The starting design was an 89-residue minibinder that lay with its second and third helices against the target, adenosylcobinamide amidohydrolase from Pseudomonadota. All structures and binding outcomes described here were computed predictions, and none was measured in an experiment.

Target sequence: MDQAVGLDVSCEPPWLQVDLGAPHRCLGWAVHRPGRVVARHVVWLQVDEAELAPGVDPAALLGARLAARGLARAVGLMTARRVSAWEAGRAVVGDVGVDTVLTLGLSNAVHVAGEAGPQPWRPGTINLLARLSVPLTDAALVEAVSIAAEARTAALLETAGPAGGTLTGTGTDCIVIAVPPGPGRPYAGLHTATGQALGRAVYDTTRRAALAWQAQR

Starting binder sequence: MSKEAKEFVKKMDELKKLMEKIESMEGPSPQVKEEIAWARKLIKEVRELLKKGNIETARMLMNNLEFFHEDFEDAHEDLKKAEKKRKKQ

This is the structural model for those sequences.
């Protein structure tokens, strides 16, 4: 079945749910089930700022909510951004397809080389899922995270407006890379079909979401 | 069979025992059951590669199985916690 997005996305606020169609090898630093995991679902929970008051453990909150929904084994993400503002993208280079799903809020945006020290807490983050159509080696999976971060940053620098032209991300960003199981391709750099498809998909999706977020200000 | 191939077989046997233990317990989610089915397919593929002497591709798939193994250890712990809670009621 051909789909414009290539992923099965369901949005029923406060939930945004992606069904990858099969178990995938995932790498990221999601609030629920971070690191190296196998998952079929990647799920966002939208929360109010009050739900994240001091003393609340975000991972415990999200884990309990996912378990109640029968999704304890999902990779879980959390955002104060309305999940209805999700963006999706797809790019194909050669035989490599990449599908992306992203939510983006930039109220907590900073420059990676900016002033050190405490930052005012504000809601806002970029949560990105990139699913590749081909398996990767463990090393290439790590490289893919780097490419996704690079592409996301380029999109932000080129779209965030005068004050945001110096902003590269937020304090709570998350990237999840998902690949099918299998003997993996060894590289994901910018001169490979994998890196090019990933870079294009992430850049385009992030740029569109950033422009949409700015238009709502 | 090479030393590396013997180690792959040992690791796959350990993984199969863990999967069988999970399957014998009450309450594995549909997602865990699906992961077990995929891990079995990968184990079968590794055994065929070892028969053909293709150790390089077998090694790549063993890395995949390590993700599954870690995931099943987590699932097993969750199932043990749920079983303990049920027995207290």
């Amino acid at each position: 079945m051909d789909q414009a997005v290539g992923l099965d996305v369901s949005c029923e606020p406060p939930w945004l749910q992606v069904d990858l169609g099969a178990p995938h090898r995932c790498l990221g630093w999601a609030v629920h089930r971070p690191g190296r995991v196998v998952a079929r679902h990647v799920v966002w929970l939208q929360v109010d700022e009050a739900e994240l008051a001091p003393g609340v453990d975000p991972a415990a909150l999200l884990g309990a909510r996912l378990a109640a929904r029968g999704l304890a084994r999902a990779v879980g993400l959390m955002t104060a951004r309305r999940v209805s503002a999700w963006e999706a993208g797809r790019a194909v280079v050669g035989d490599v397809g990449v599908d992306t799903v992203l939510t983006l809020g930039l109220s907590n945006a900073v420059h990676v080389a900016g002033e050190a020290g405490p930052q005012p807490w504000r809601p806002g983050t970029i949560n990105l899922l990139a699913r590749l159509s081909v398996p990767l080696t463990d090393a290439a999976l790590v490289e893919a995270v780097s490419i996704a971060a690079e592409a996301r940053t380029a999109a932000l620098l080129e779209t965030a407006g005068p004050a945001g032209g110096t902003l590269t991300g937020t304090g709570t960003d998350c990237i999840v890379i998902a690949v099918p199981p299998g003997p993996g391709r060894p590289y994901a750099g910018l001169h490979t079909a994998t890196g090019q498809a990933l870079g294009r998909a992430v850049y385009d999706t992030t740029r569109r979401a950033a422009l949409a977020w700015q238009a709502q200000r | 069979m090479s030393k590396e191939a013997k180690e792959f077989v040992k690791k796959m046997d350990e993984l199969k025992k863990l999967m069988e233990k999970i399957e014998s317990m009450e309450g594995p989610s549909p997602q865990v059951k699906e992961e077990i089915a995929w891990a079995r397919k990968l184990i079968k593929e590794v055994r065929e590669l070892l028969k053909k002497g293709n150790i390089e591709t077998a090694r790549m798939l063993m890395n995949n199985l390590e993700f599954f193994h870690e995931d099943f250890e987590d699932a097993h712990e969750d199932l043990k916690k749920a079983e303990k809670k049920r027995k207290k009621q």

The site combined proline-bearing loops with several arginines. From helix 2, the binder's W38 rested against the target's A22, P23 and P181, and its E34 paired with target R40. Helix 3 ran along the target's P181–P183 loop, passed target R25, and presented E70, D71 and D78 to the target's R33, R36 and R73. Each variant carried a mutation in the binder and was compared with the baseline, meaning the best design up to that point.

Following N64D, the target was predicted to be bound much worse than by the baseline. In helix 3, N64 had lain against target R25 and G182 and hydrogen-bonded to the G182 backbone. The aspartate kept a bond to that backbone and added a salt bridge to R25, while binder T57 lost touch with target P183. One possible reading is that shielding a charge from water against this loop cost more than the salt bridge returned.

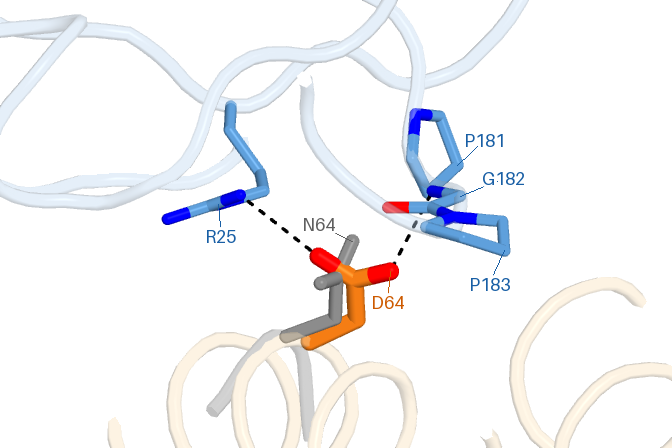
N64D beside target R25, P181, G182 and P183, with the old side chain in gray, the new one in orange and target residues in blue. The close-ups each come from a single predicted structure, whose polar contacts are dashed; the discussion ignores those that don't recur across predictions.

The short version for M60I: worse predicted binding. Both side chains touched target P183 from helix 3, so the contacts did not explain the difference. Methionine's slim, flexible chain may simply have followed the loop more easily.

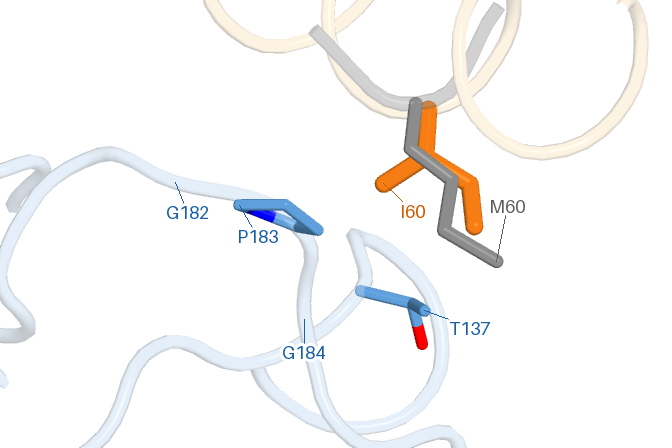
M60I with target T137 and the loop from G182 to G184.

When E34M was introduced into the baseline, predicted binding was greatly weakened. The glutamate had leaned on target P23 and R40 and formed a salt bridge with the arginine. Methionine has a similar reach but no charge. The variant could not be placed reliably on the target, so blaming the missing charge is an inference.

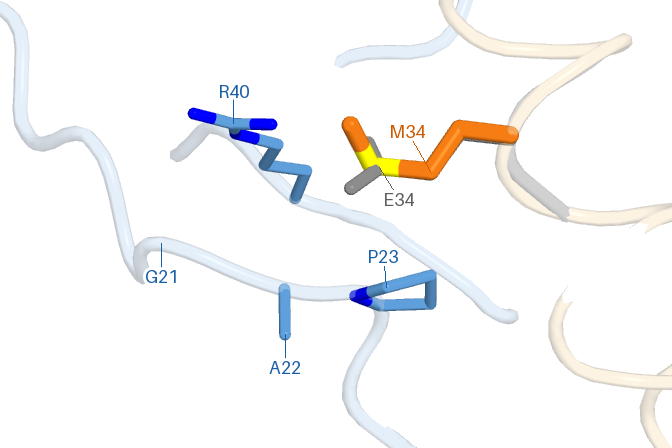
E34M near target P23 and R40.

Following E34F, binding was expected to fall far below that of the baseline. An aromatic ring can in principle stack on a proline such as target P23, but no dependable binding arrangement emerged. With two different nonpolar replacements faring so poorly, the pairing with target R40 looked like the main job of this position.

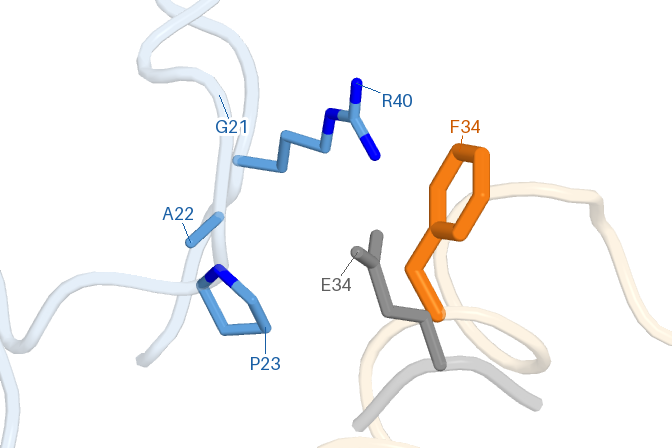
E34F alongside target G21, A22, P23 and R40.

For D71H, the short version was that predicted binding was much worse. From helix 3, D71 had bridged target R33 and R73, touched target V38, and hydrogen-bonded to R73 through its own backbone. Histidine is larger and mostly neutral, and probably could not hold two arginines as a carboxylate can. The modelled complex was too uncertain to show new contacts.

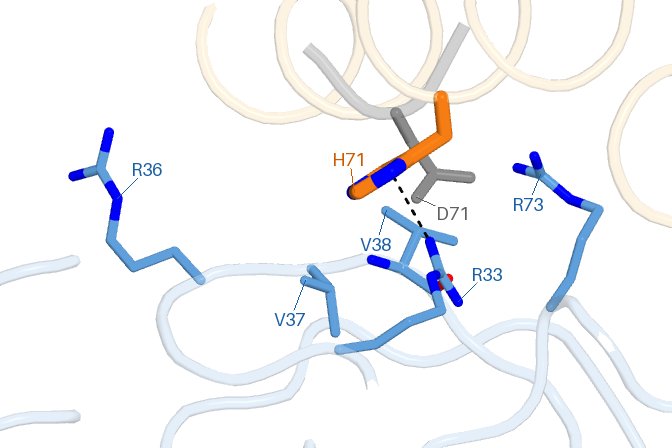
D71H among target R33, R36, V38 and R73.

When E35R was introduced, modelled binding dropped sharply. E35, in helix 2, had rested on target P23 and V38, and the variant had no trustworthy placement to compare with that. A long, positive side chain may have been unwelcome so near target R73.

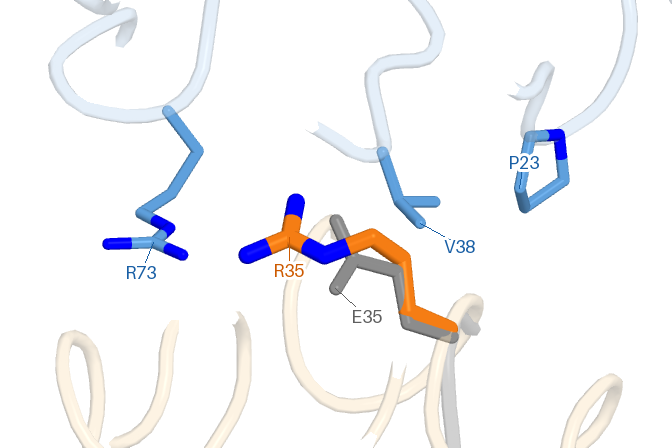
E35R laid onto the earlier design's pose, with target P23, V38 and R73.

Following M60W, the target was predicted to be held far less well than by the baseline. The tryptophan gave up methionine's contact with target P183 and met target T137 instead. The rigid ring presumably fitted the edge of this loop less comfortably than the flexible chain had.

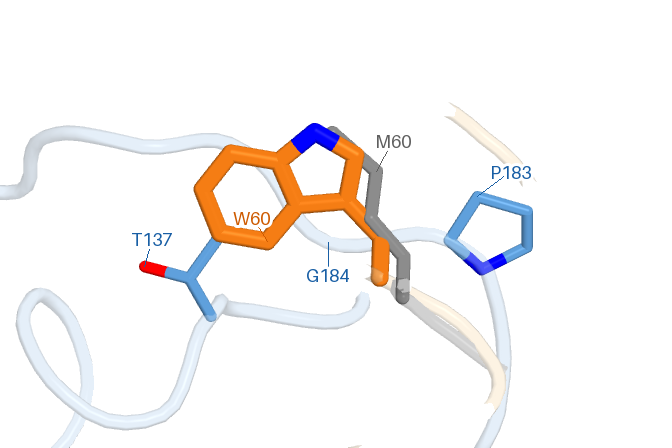
M60W with target T137, P183 and G184.

The short version for L61V: predicted weaker binding. Leucine had reached from helix 3 to both G182 and P183 of the target, whereas the shorter valine reached only P183. A salt bridge appeared between binder E35 and target R73, but apparently did not make up for the thinner cover over the loop.

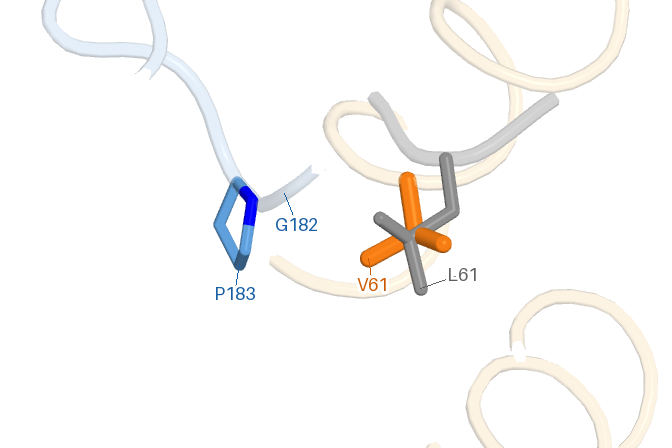
L61V next to target G182 and P183.

When V32D was introduced into the baseline, predicted binding was left essentially unchanged. In helix 2, valine's packing against target R73 became a salt bridge to the same residue. That arginine already had binder D71 and D78 as partners, so another acid may have had little to add. The starting design remained the baseline.

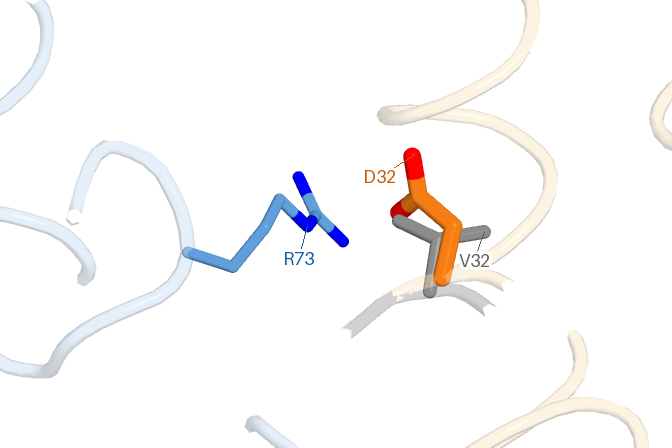
V32D beside target R73.

Following F72L, the target was predicted to be bound better than by the baseline. Neither residue at this helix 3 position made a lasting contact with the target. Elsewhere, binder Q31 gained a hydrogen bond to the backbone of target G70, and binder E35 came away from target P23. The effect seemed indirect, perhaps because the smaller side chain let the helices settle differently. F72L was carried forward.

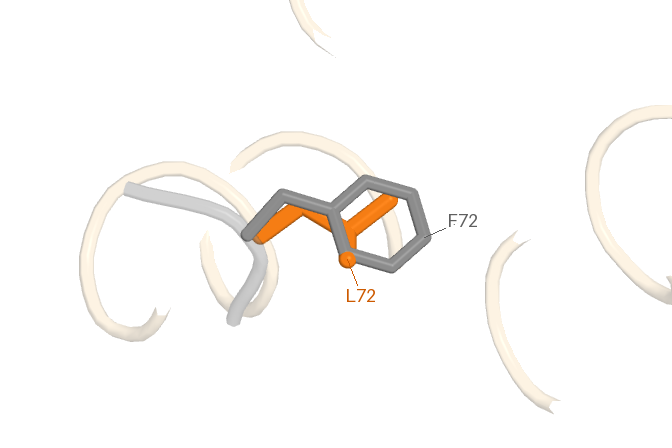
F72L, with no target residue close enough to be drawn.

In brief, E35Y was predicted to bind worse than the new baseline. Where glutamate had touched only target V38, tyrosine also reached P23, A39 and R73 and hydrogen-bonded to the R40 backbone. Binder N63 and F68 gained contacts too. However, binder D71 lost its packing on target V37 and V38 and its hydrogen bond to the V38 backbone, suggesting that the ring gained its contacts at a valuable neighbor's expense.

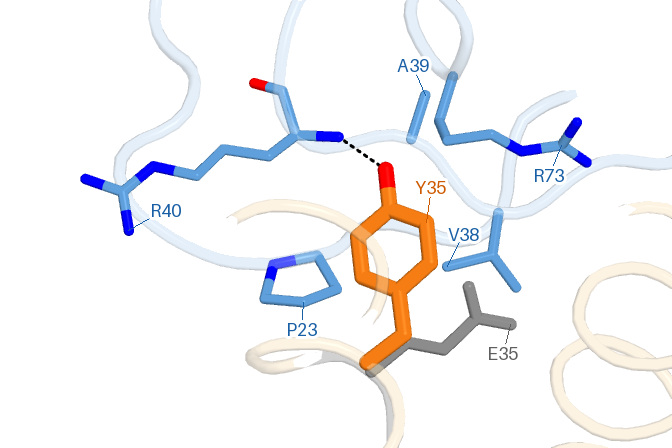
E35Y among target P23, V38, A39, R40 and R73.

When M60W was introduced again, now alongside F72L, computed binding was weakened. This time the tryptophan kept target P183 while also reaching T137. It still fell short of methionine, which suggested that shape mattered here beyond merely touching the proline.

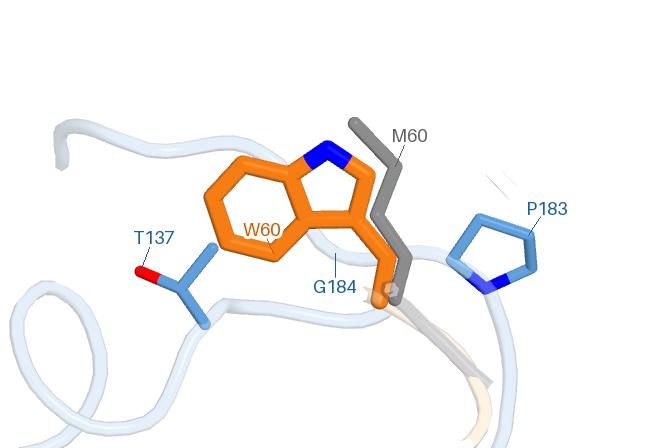
M60W in the F72L background, with target T137, P183 and G184.

Following D71Y, binding was expected to be much poorer than the baseline's. The mutation removed the carboxylate that paired with target R33 and R73, at a position that also hydrogen-bonded to the target's V38 backbone. Where the variant would sit remained unresolved. As with histidine, the likely trouble was a bulky ring in a place suited to a small acid.

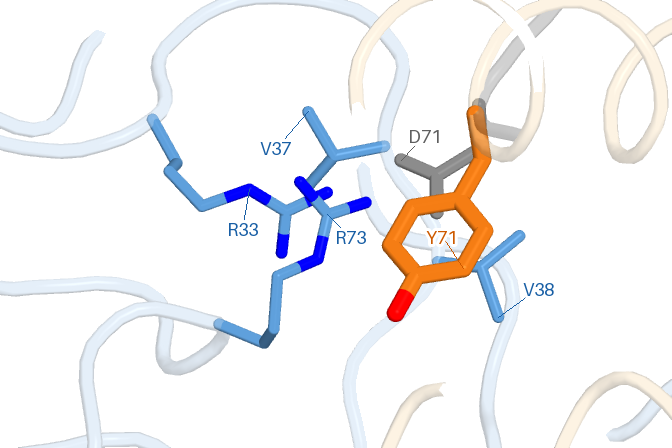
D71Y laid onto the earlier design's pose, with target R33, V37, V38 and R73.

The short version for E35M: an expected loss in binding. Methionine lay on target V38 as glutamate had, and binder F68 picked up target P23, but binder F67 and D71 both lost target V37. Arginine, tyrosine and methionine all removed a negative charge, so glutamate may have suited these arginine-rich surroundings even without a steady salt bridge.

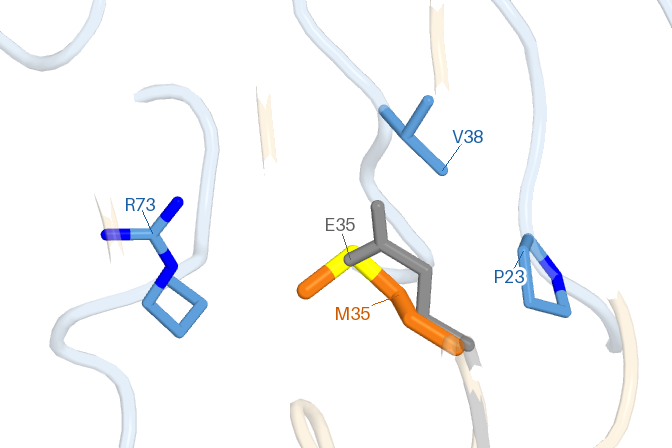
E35M near target P23, V38 and R73.

When A75Q was introduced into the baseline, predicted binding declined. The helix 3 alanine had only grazed target R73. Glutamine pressed against it, and the hydrogen bond between that arginine and the backbone of binder D71 disappeared. The larger side chain may have nudged R73 out of a favorable position.

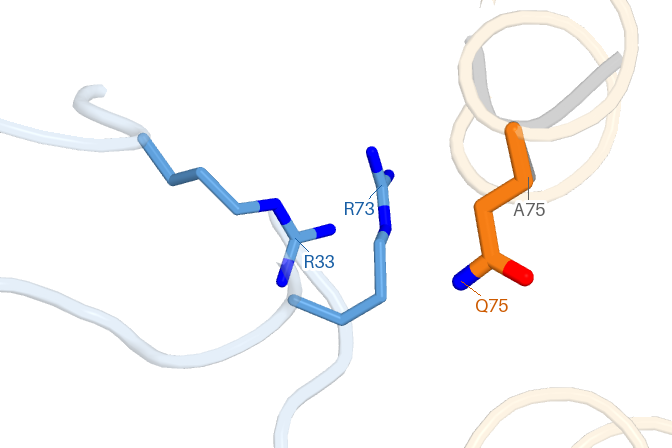
A75Q with target R33 and R73.

Following V32W, the modelled hold on the target was weaker than the baseline's. Tryptophan still touched target R73, but the contacts along helix 2 shifted. Binder Q31 traded its bond to the target's G70 backbone for one to the R73 backbone, binder E35 lost target V38, and binder W38 lost target A22. The added bulk plausibly disturbed how the helix sat.

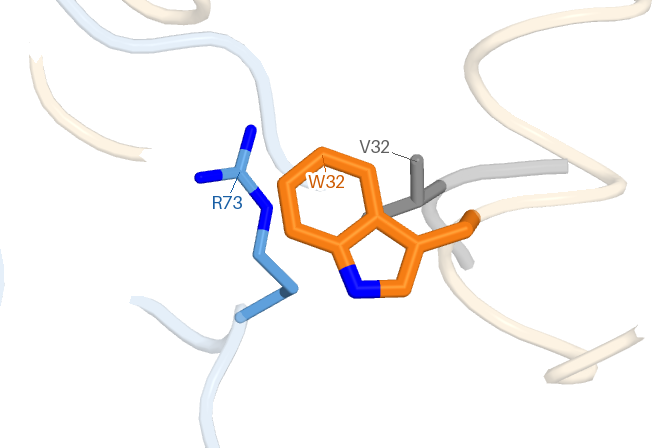
V32W against target R73.

Put briefly, A75P made computed binding worse. Proline made fuller contact with target R73 than alanine had, but binder D78 lost its salt bridge to that arginine. Proline also tends to distort helices. Both replacements for A75 thus cost R73 an existing interaction, which may be why neither helped.

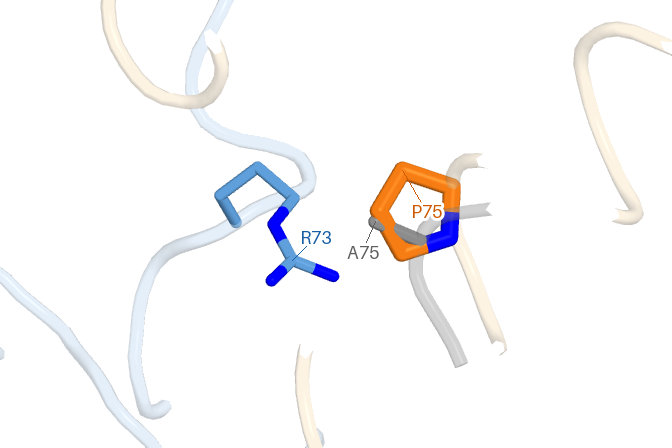
A75P beside target R73.

When F67W was introduced into the baseline, predicted binding was improved. In the baseline, this helix 3 phenylalanine had lain on target R25, R36, V37 and V38. Tryptophan let go of V38, kept the others, extended to C26, D138 and L141, and hydrogen-bonded to D138. Binder N63 also gained hydrogen bonds to target R25 and D138, and binder F68 met target P23, although binder D71 slipped off target V37. The indole probably suited this patch because it offers both a broader face and an NH donor. F67W was kept.

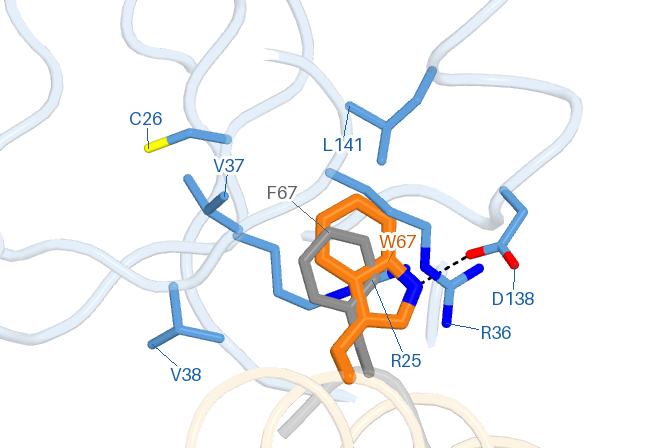
F67W among target R25, C26, R36, V37, V38, D138 and L141.

The best design overall was F67W/F72L, which was predicted to bind far better than the start and had a confidently modelled interface.

Final binder sequence: MSKEAKEFVKKMDELKKLMEKIESMEGPSPQVKEEIAWARKLIKEVRELLKKGNIETARMLMNNLEWFHEDLEDAHEDLKKAEKKRKKQ

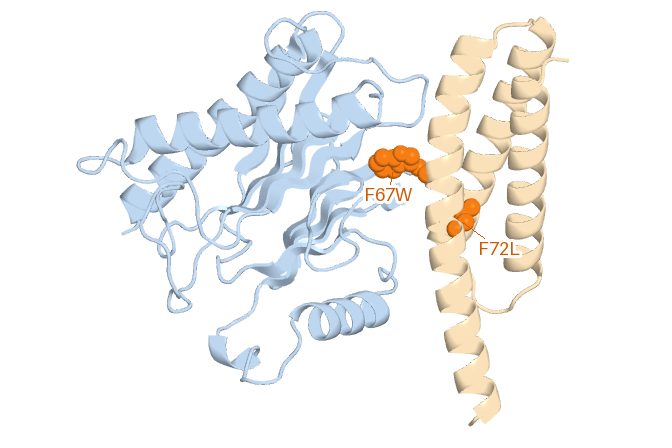
The whole final complex, with the target in pale blue, the binder in pale orange and the side chains of F67W/F72L as orange spheres.

Taken together, the predictions favored a binder that met this target's arginines with well-placed acids. The clearest cases were binder E34, facing target R40, and binder D71, bridging target R33 and R73. Glutamate was also the best residue tried at binder position 35, whereas an extra acid at 32 made no clear difference. At binder position 67 they favored tryptophan, which could cover the surface around target R25 and L141 while bonding to D138. Away from direct contact, they preferred leucine to phenylalanine at binder position 72.

Along the target's P181–P183 loop, the preferred binder residues were uncharged: a flexible M60, a full-length L61 and a hydrogen-bonding N64. Binder W38, L42 and F68 also covered target prolines, and binder E70 and D78 made salt bridges, but these positions were never varied. The predictions argued against removing the binder's acids at 34, 35 or 71, putting an acid at 64, shortening 61, placing a branched or bulky residue at 60, or crowding target R73 from 32 or 75. Added contacts alone were a poor guide, since several variants that gained them were still predicted to bind worse.